# Pairing a minibinder with the strands of CcmA

An exposed β-strand poses a particular chemical problem: its backbone amides and carbonyls need hydrogen-bond partners, and any strand supplying them must also fit its side chains among the target's. Here the target is the cell shape determination protein CcmA from Burkholderiaceae, and the binder is a 79-residue minibinder. All structures are computed, and each effect on binding is a prediction drawn from the modelled interface, not a measurement.

Target sequence: MAAAPAVQLAPSTPQFEPAAREPVSHGYRIEGKELVIDHQAEDIRHVLQGQCAIQGAIEILAGGLYFAGSLPKGTINIPNGTLILAEGAEISAEISVKRLFNLGAIQASTVTAADLLVNWGRIDAKEVATVSLRNGGTLVAEHIRYGDMDSSGVLQGNLARTS

Starting binder: HEEEEEVEIEVEVEEEEVNGEEVAKVTITVRDKNGNEIVKLDLTLYDSSIKFEFNQGGAHYSIEFEFKNGKQKLKVSKQ

Predicted complex (target, then binder):
Amino acid sequence: MAAAPAVQLAPSTPQFEPAAREPVSHGYRIEGKELVIDHQAEDIRHVLQGQCAIQGAIEILAGGLYFAGSLPKGTINIPNGTLILAEGAEISAEISVKRLFNLGAIQASTVTAADLLVNWGRIDAKEVATVSLRNGGTLVAEHIRYGDMDSSGVLQGNLARTS
Amino acid sequence: HEEEEEVEIEVEVEEEEVNGEEVAKVTITVRDKNGNEIVKLDLTLYDSSIKFEFNQGGAHYSIEFEFKNGKQKLKVSKQ
Repeated sequence: MAAAPAVQLAPSTPQFEPAAREPVSHGYRIEGKELVIDHQAEDIRHVLQGQCAIQGAIEILAGGLYFAGSLPKGTINIPNGTLILAEGAEISAEISVKRLFNLGAIQASTVTAADLLVNWGRIDAKEVATVSLRNGGTLVAEHIRYGDMDSSGVLQGNLARTS
Repeated sequence: HEEEEEVEIEVEVEEEEVNGEEVAKVTITVRDKNGNEIVKLDLTLYDSSIKFEFNQGGAHYSIEFEFKNGKQKLKVSKQ
């Protein structure tokens, strides 16, 4: 049976070696099944709430954004910062950011998180690209490009490690 | 001791009709003291409201915009 390339990514729990890691105060931690995000460490300076209704273009060049609303069409461009999508957020937009923390639902052609993608929600895309991928939710894409990855959730698509 | 720096906030609203409904096309631009754009939002709203908040230079800014029944309501504040 020709299974999808990512079907066999049952999470192996590599908790066997205490390696020198990034400081715990950088960005986020996982408590059981919960993702806890340090907004100050992620330099979140902007909060956008409410229905962004029909469409929108969001561009932030300094600092990060916490988004708690809906964007059914458009673009999000935060090339130097972090995007946090709150639980309940619904995004149908093209996303290009430096770091992405998703607790909501994304449907897009392209989701690019240049350095880090942490997904605890749902992503449905054609293309997903990042250097570091941490998945505890559902990520379904035609193509997933990554440098390193740790997945305890559902990951489905054509996986291509880029280094 | 952080120095408080003013930002420039520009909010432009253009009303438009799409499929018989009035919409508001709202552009919010935030620039630093040197004139560099640090935020640009281009949003289209039906009968709805948004709140955009941010911190810059030790101050907290809030932009609230509502478009209901063809009427605009905008509030910009700094704390």

Initially, binder strand 3 (I38 to T44) pairs with target I54 to L61, while binder strand 4 pairs with target R45 to Q49. Each step edits the binder and is compared with the parent sequence, the best design up to that point.

## Strand 4 and the surface around target H46

Step 1, F52T+Q56M, is strongly disfavored by the calculation. In the parent sequence, binder F52 lies against target H46, V47 and L48, while binder Q56 only grazes target R45. The variant has no reliable placement. Threonine probably cannot cover the surface the ring does, though Q56M may contribute.

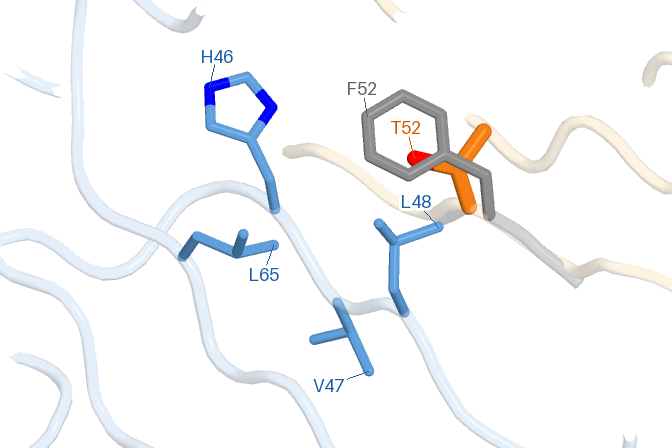
F52T near target H46, V47 and L48, with the old side chain gray, the new one orange and target residues blue. Each close-up shows one of several predicted models, with close polar atoms joined by dashes; the discussion ignores those that don't recur across predictions.

With L43A+I50L+E53F in step 2, predicted affinity falls sharply. Binder L43 originally rests against target C52 and G56, I50 skims target Q49, Q51 and C52, and E53 pairs with the backbone of target V47. The variant's position is uncertain. Alanine removes nonpolar bulk, a plausible cost but one that is not isolated.

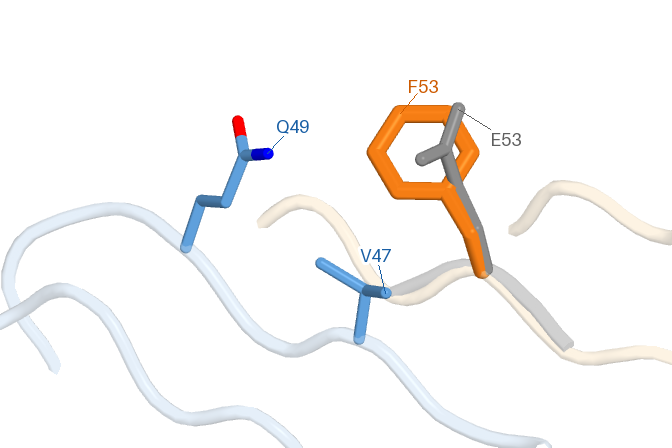
E53F near target V47 and Q49, with the variant overlaid on the earlier pose.

Step 3 makes I50Y+E53D, and the modelled interaction gets much weaker, with no dependable binding geometry. Binder position 50 has only light contacts and position 53 bonds through its backbone, so the old contacts do not explain such a large loss.

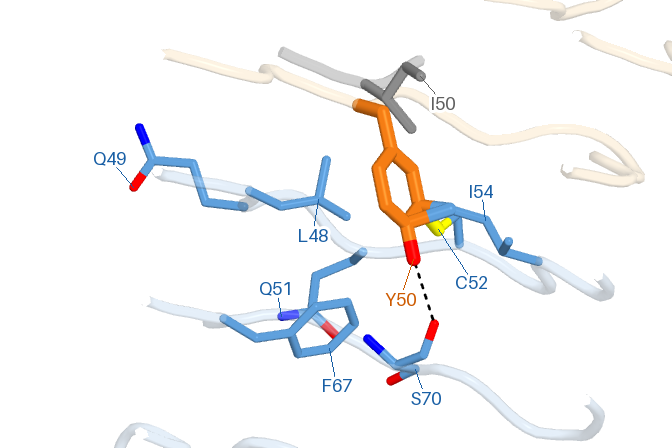
I50Y among target residues including Q49, Q51 and C52.

V39Y+F52L, step 4, lowers predicted affinity steeply. Binder V39 and F52 both contact target H46 in the parent sequence, and V39 also meets target I60. No convincing arrangement emerges for the variant. Tyrosine may crowd position 39, or leucine may be a poor substitute for a flat ring.

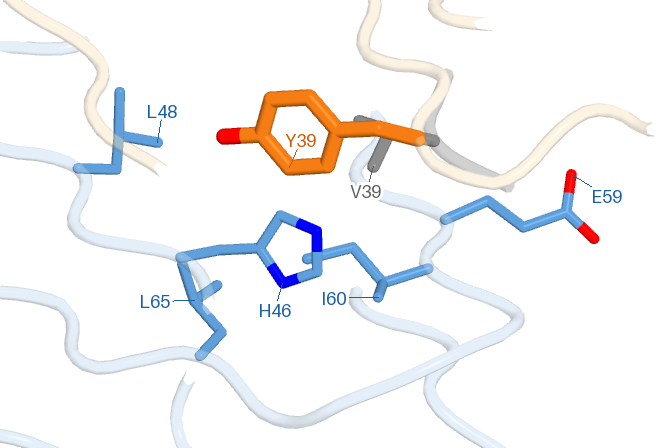
V39Y near target H46 and I60, with the variant superimposed on the earlier pose.

The calculation disfavors step 5, I50K+K51I+F52A. Binder K50 settles against target C52 and binder Y46 gains contact with target Q55, but I51 loses the backbone bond to target Q49. A52 merely brushes target L48, giving up the ring's contacts. These losses appear to outweigh the gains, although it is unclear why this variant fares less badly than those with threonine or leucine at 52.

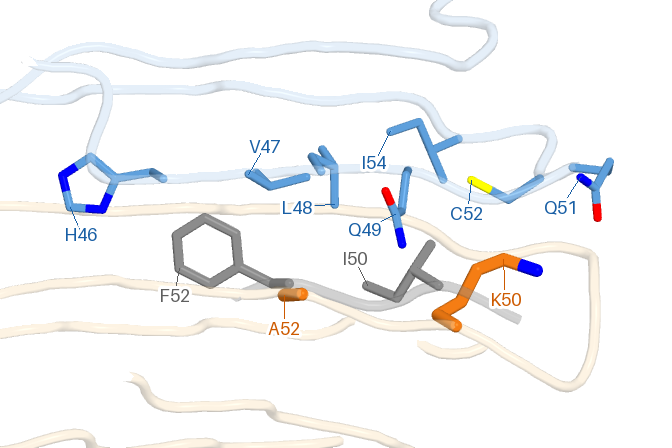
F52A and I50K beside target H46, L48 and C52.

In step 6, N19D+D42R+F52Y raises predicted affinity greatly and becomes the parent sequence. Binder Y52 lies against target H46 and adds a hydrogen bond to it, although the ring's contacts with target V47 and L48 lapse, as does that of binder V39 with target H46. Binder R42 keeps the backbone bond to target A57, and loop position 19 stays without a lasting contact.

Tyrosine suits a histidine neighbor because it offers both an aromatic face and a hydroxyl. That is an attractive explanation, but the accompanying charge changes could share the credit.

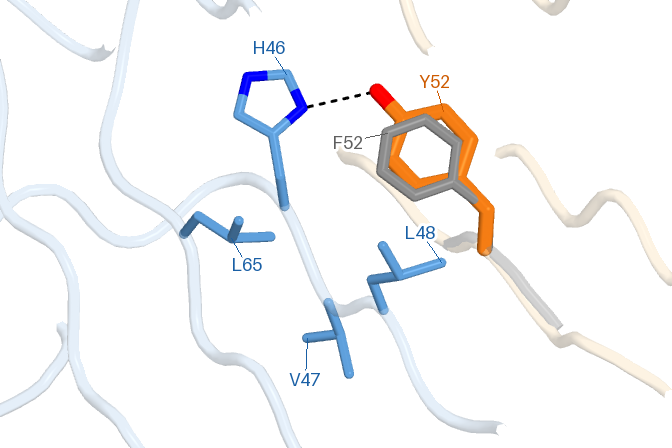
F52Y beside target H46, V47 and L48.

## Strand 3 and its nonpolar neighbors

The modelled interaction gets weaker in step 7, V39K+Y46V+K51H. Binder K39 leaves target I60 and only skirts target R45 and H46. Binder V46 trades contact with target A53 for a backbone bond to target Q55, and H51 stays paired with target Q49 while also leaning against it. The binder shifts, gaining contacts through L41, R42 and L43 but losing those of I38 with target L61 and A62 and of V23 with target I54. A long, charged side chain may fit poorly beside target I60.

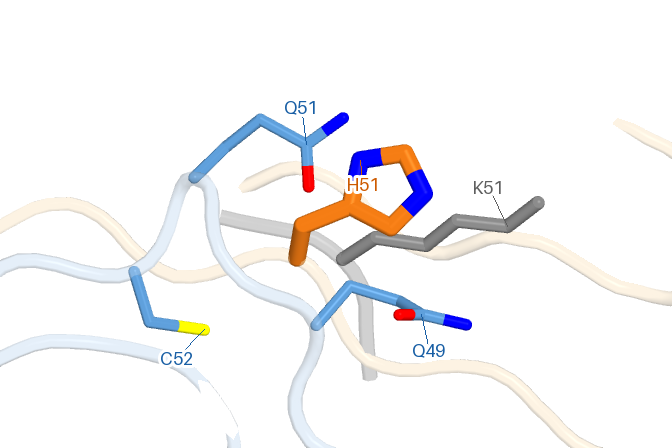
K51H near target Q49, Q51 and C52.

Step 8 brings I38L+L43V, and predicted affinity falls. Binder L38 retains the backbone bond to target L61 but loses contact with target A62, while V43 still reaches target C52. Both edits preserve nonpolar character, which suggests that shape or reach matters at one or both positions.

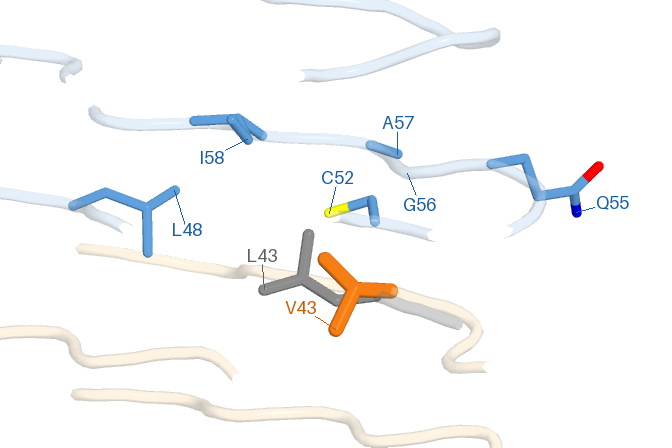
L43V near target C52, G56 and I58.

L41E+L43F is heavily disfavored by the calculation in step 9. The original binder leucines meet target I58 and C52, respectively, whereas the variant cannot be placed with confidence. Burying a carboxylate beside isoleucine would be costly, and phenylalanine may not fit the space leucine occupies.

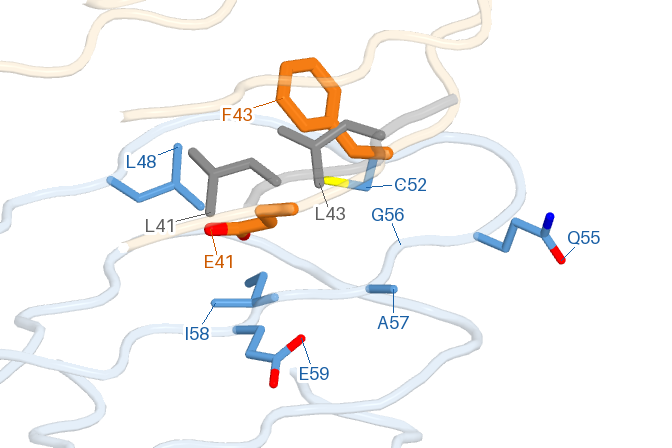
L43F and L41E near target C52 and I58, with the variant overlaid on the earlier pose.

## The backbone pairings

Step 10, K40R+N55E, leaves predicted affinity about the same, and the parent sequence stays. Binder positions 40 and 55 keep their backbone bonds to target E59 and R45. Despite the complementary charges, neither forms a salt bridge, consistent with the main chain doing the work.

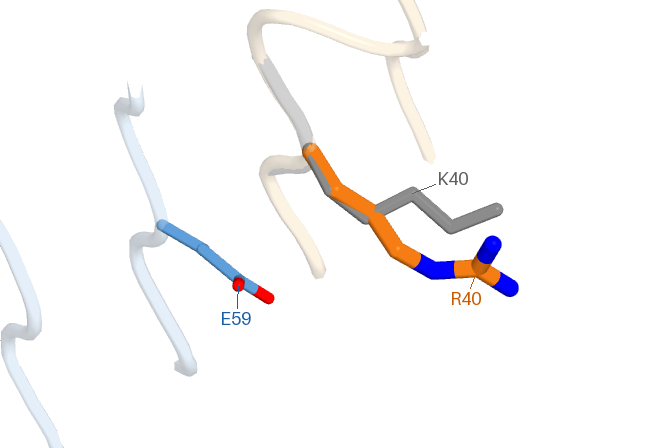
K40R beside target E59.

For T44K+K51T+N55E in step 11, the modelled interaction is essentially unchanged, and the edits are not kept. Binder K44 bonds to the backbone of target I54 and Q55, where T44 bonds to target A53 and Q55 and rests against target I54. Binder Y46 loses contact with target A53, while T51 and E55 preserve their pairings. Continued backbone bonding may explain the tolerance.

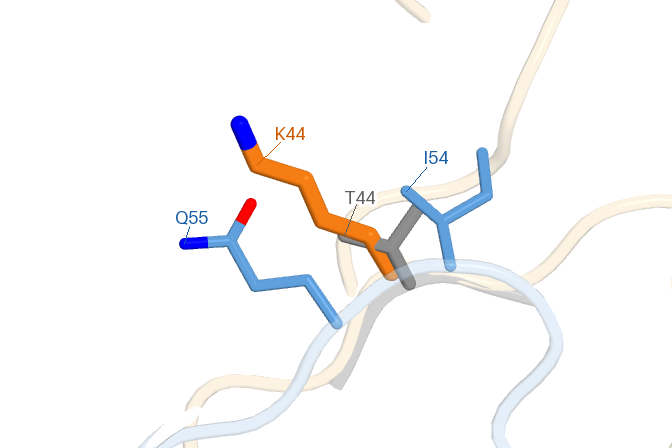
T44K beside target I54 and Q55.

## The ends of strand 3

Predicted affinity rises with V39S+Y46K in step 12, giving a new parent sequence. Binder S39 still contacts target I60, while K46 only grazes target A53, where tyrosine rested. Binder I38 exchanges its side-chain contact with target A62 for a backbone bond. Binder E37 now meets target L61, though it also approaches the like charge of target E59. A small residue at 39 may let the strand end pair more closely, but Y46K cannot be excluded as the cause.

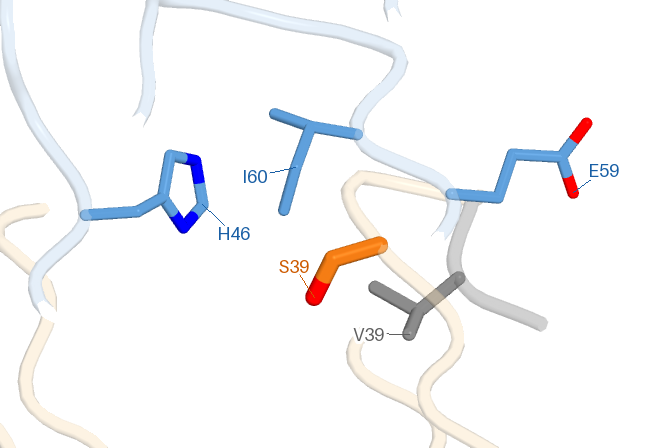
V39S near target H46, E59 and I60.

Step 13, E37D+L45E, is neither favored nor disfavored by the calculation and is set aside. The shorter binder D37 avoids the close approach to target E59 but nearly loses target L61. Binder E45 contacts target C52 and hydrogen-bonds to the backbone of target A53, where leucine made only glancing contact. Gains and losses may cancel.

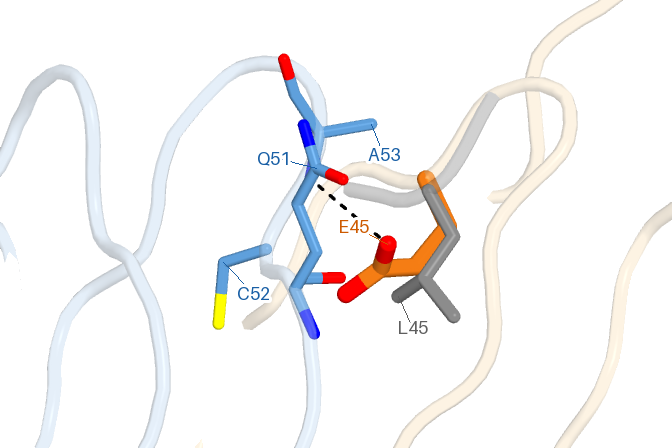
L45E near target Q51, C52 and A53.

With E37L+N55D in step 14, predicted affinity holds roughly level, so the parent sequence remains. Binder L37 keeps contact with target L61 without the like-charge pairing, and D55 stays bonded to the backbone of target R45. The apparent repulsion at 37 therefore seems to cost little.

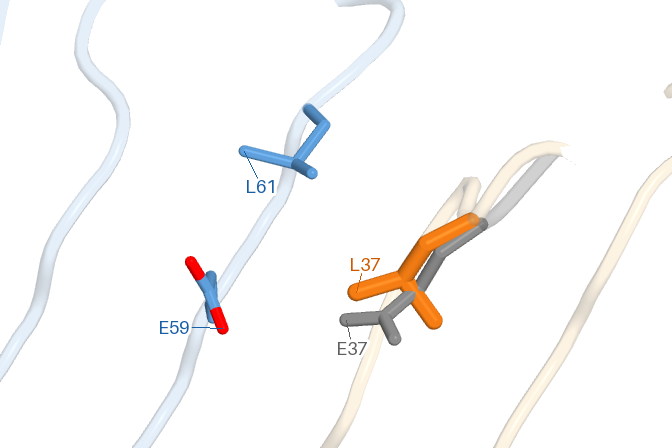
L37, from the E37L edit, beside target E59 and L61.

## Across both strands

Step 15 makes L43F+F54P, and the modelled interaction weakens greatly. Binder F43 moves from target C52 to target I54, while P54 gives up most of the ring's contact with target H46. Binder T44 loses its backbone bond to target I54, and E37 leaves target L61. New contacts from binder I50, Y52 and Q56 do not compensate. Proline lacks an amide hydrogen and can distort a strand, but L43F also appears in step 9, so either edit could be responsible.

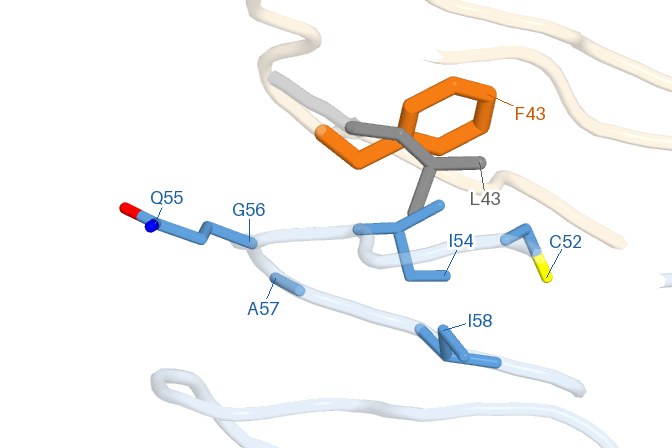
L43F near target C52, I54 and I58.

K40D+N55Y, step 16, barely moves predicted affinity and is not carried forward. Both binder positions keep their backbone bonds, even though D40 brings a like charge near target E59. Binder K46 gains contact with target I54. Again, side-chain identity seems secondary at 40 and 55.

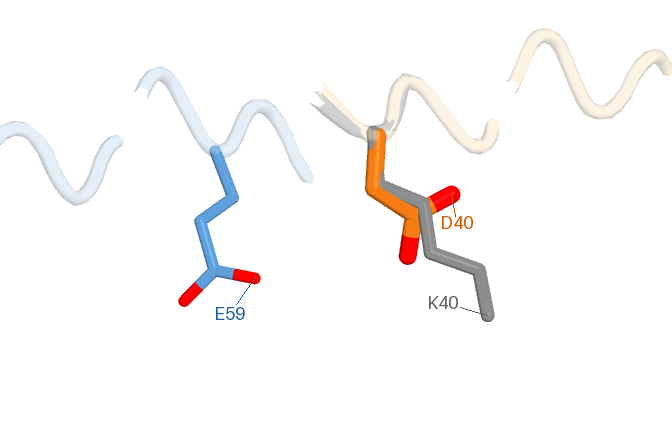
K40D beside target E59.

## What the target asks of a binder

The best design comes from step 12 and carries N19D+V39S+D42R+Y46K+F52Y. Its interface is confidently modelled, and its predicted affinity is far above that of the start.

Final binder: HEEEEEVEIEVEVEEEEVDGEEVAKVTITVRDKNGNEISKLRLTLKDSSIKYEFNQGGAHYSIEFEFKNGKQKLKVSKQ

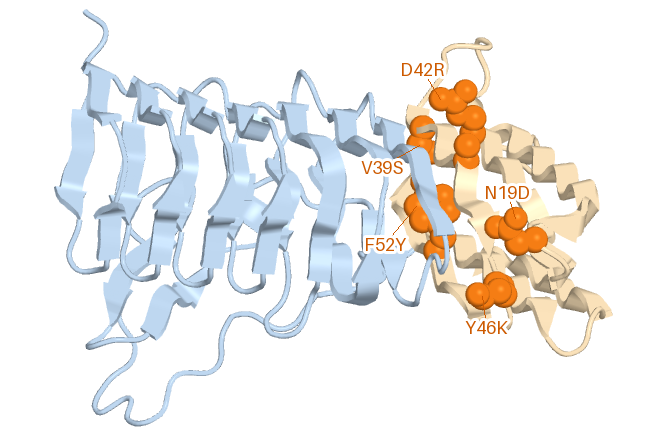
The final complex, with the target pale blue, the binder pale orange and side chains that differ from the start as orange spheres.

The predictions favor intact backbone pairing along both strands: binder 38, 40, 42 and 44 with the target stretch from A53 to A62, and binder 49, 51, 53 and 55 with target Q51, Q49, V47 and R45. Positions 40 and 55 accept varied side chains, and matching their charges to the target brings no evident gain.

The preferred side chains are tyrosine at binder 52 and phenylalanine at 54 against target H46, leucines at 41 and 43 near target L48 and C52, isoleucine at 38, and a small residue at 39 beside target I60. Designs fare worse in the calculation when they carry a nonaromatic residue at 52, a large one at 39, a charge at 41 or proline at 54, or when they replace L43, I50 or E53. Because every step combines edits, these preferences are inferences from patterns, and none is an isolated effect.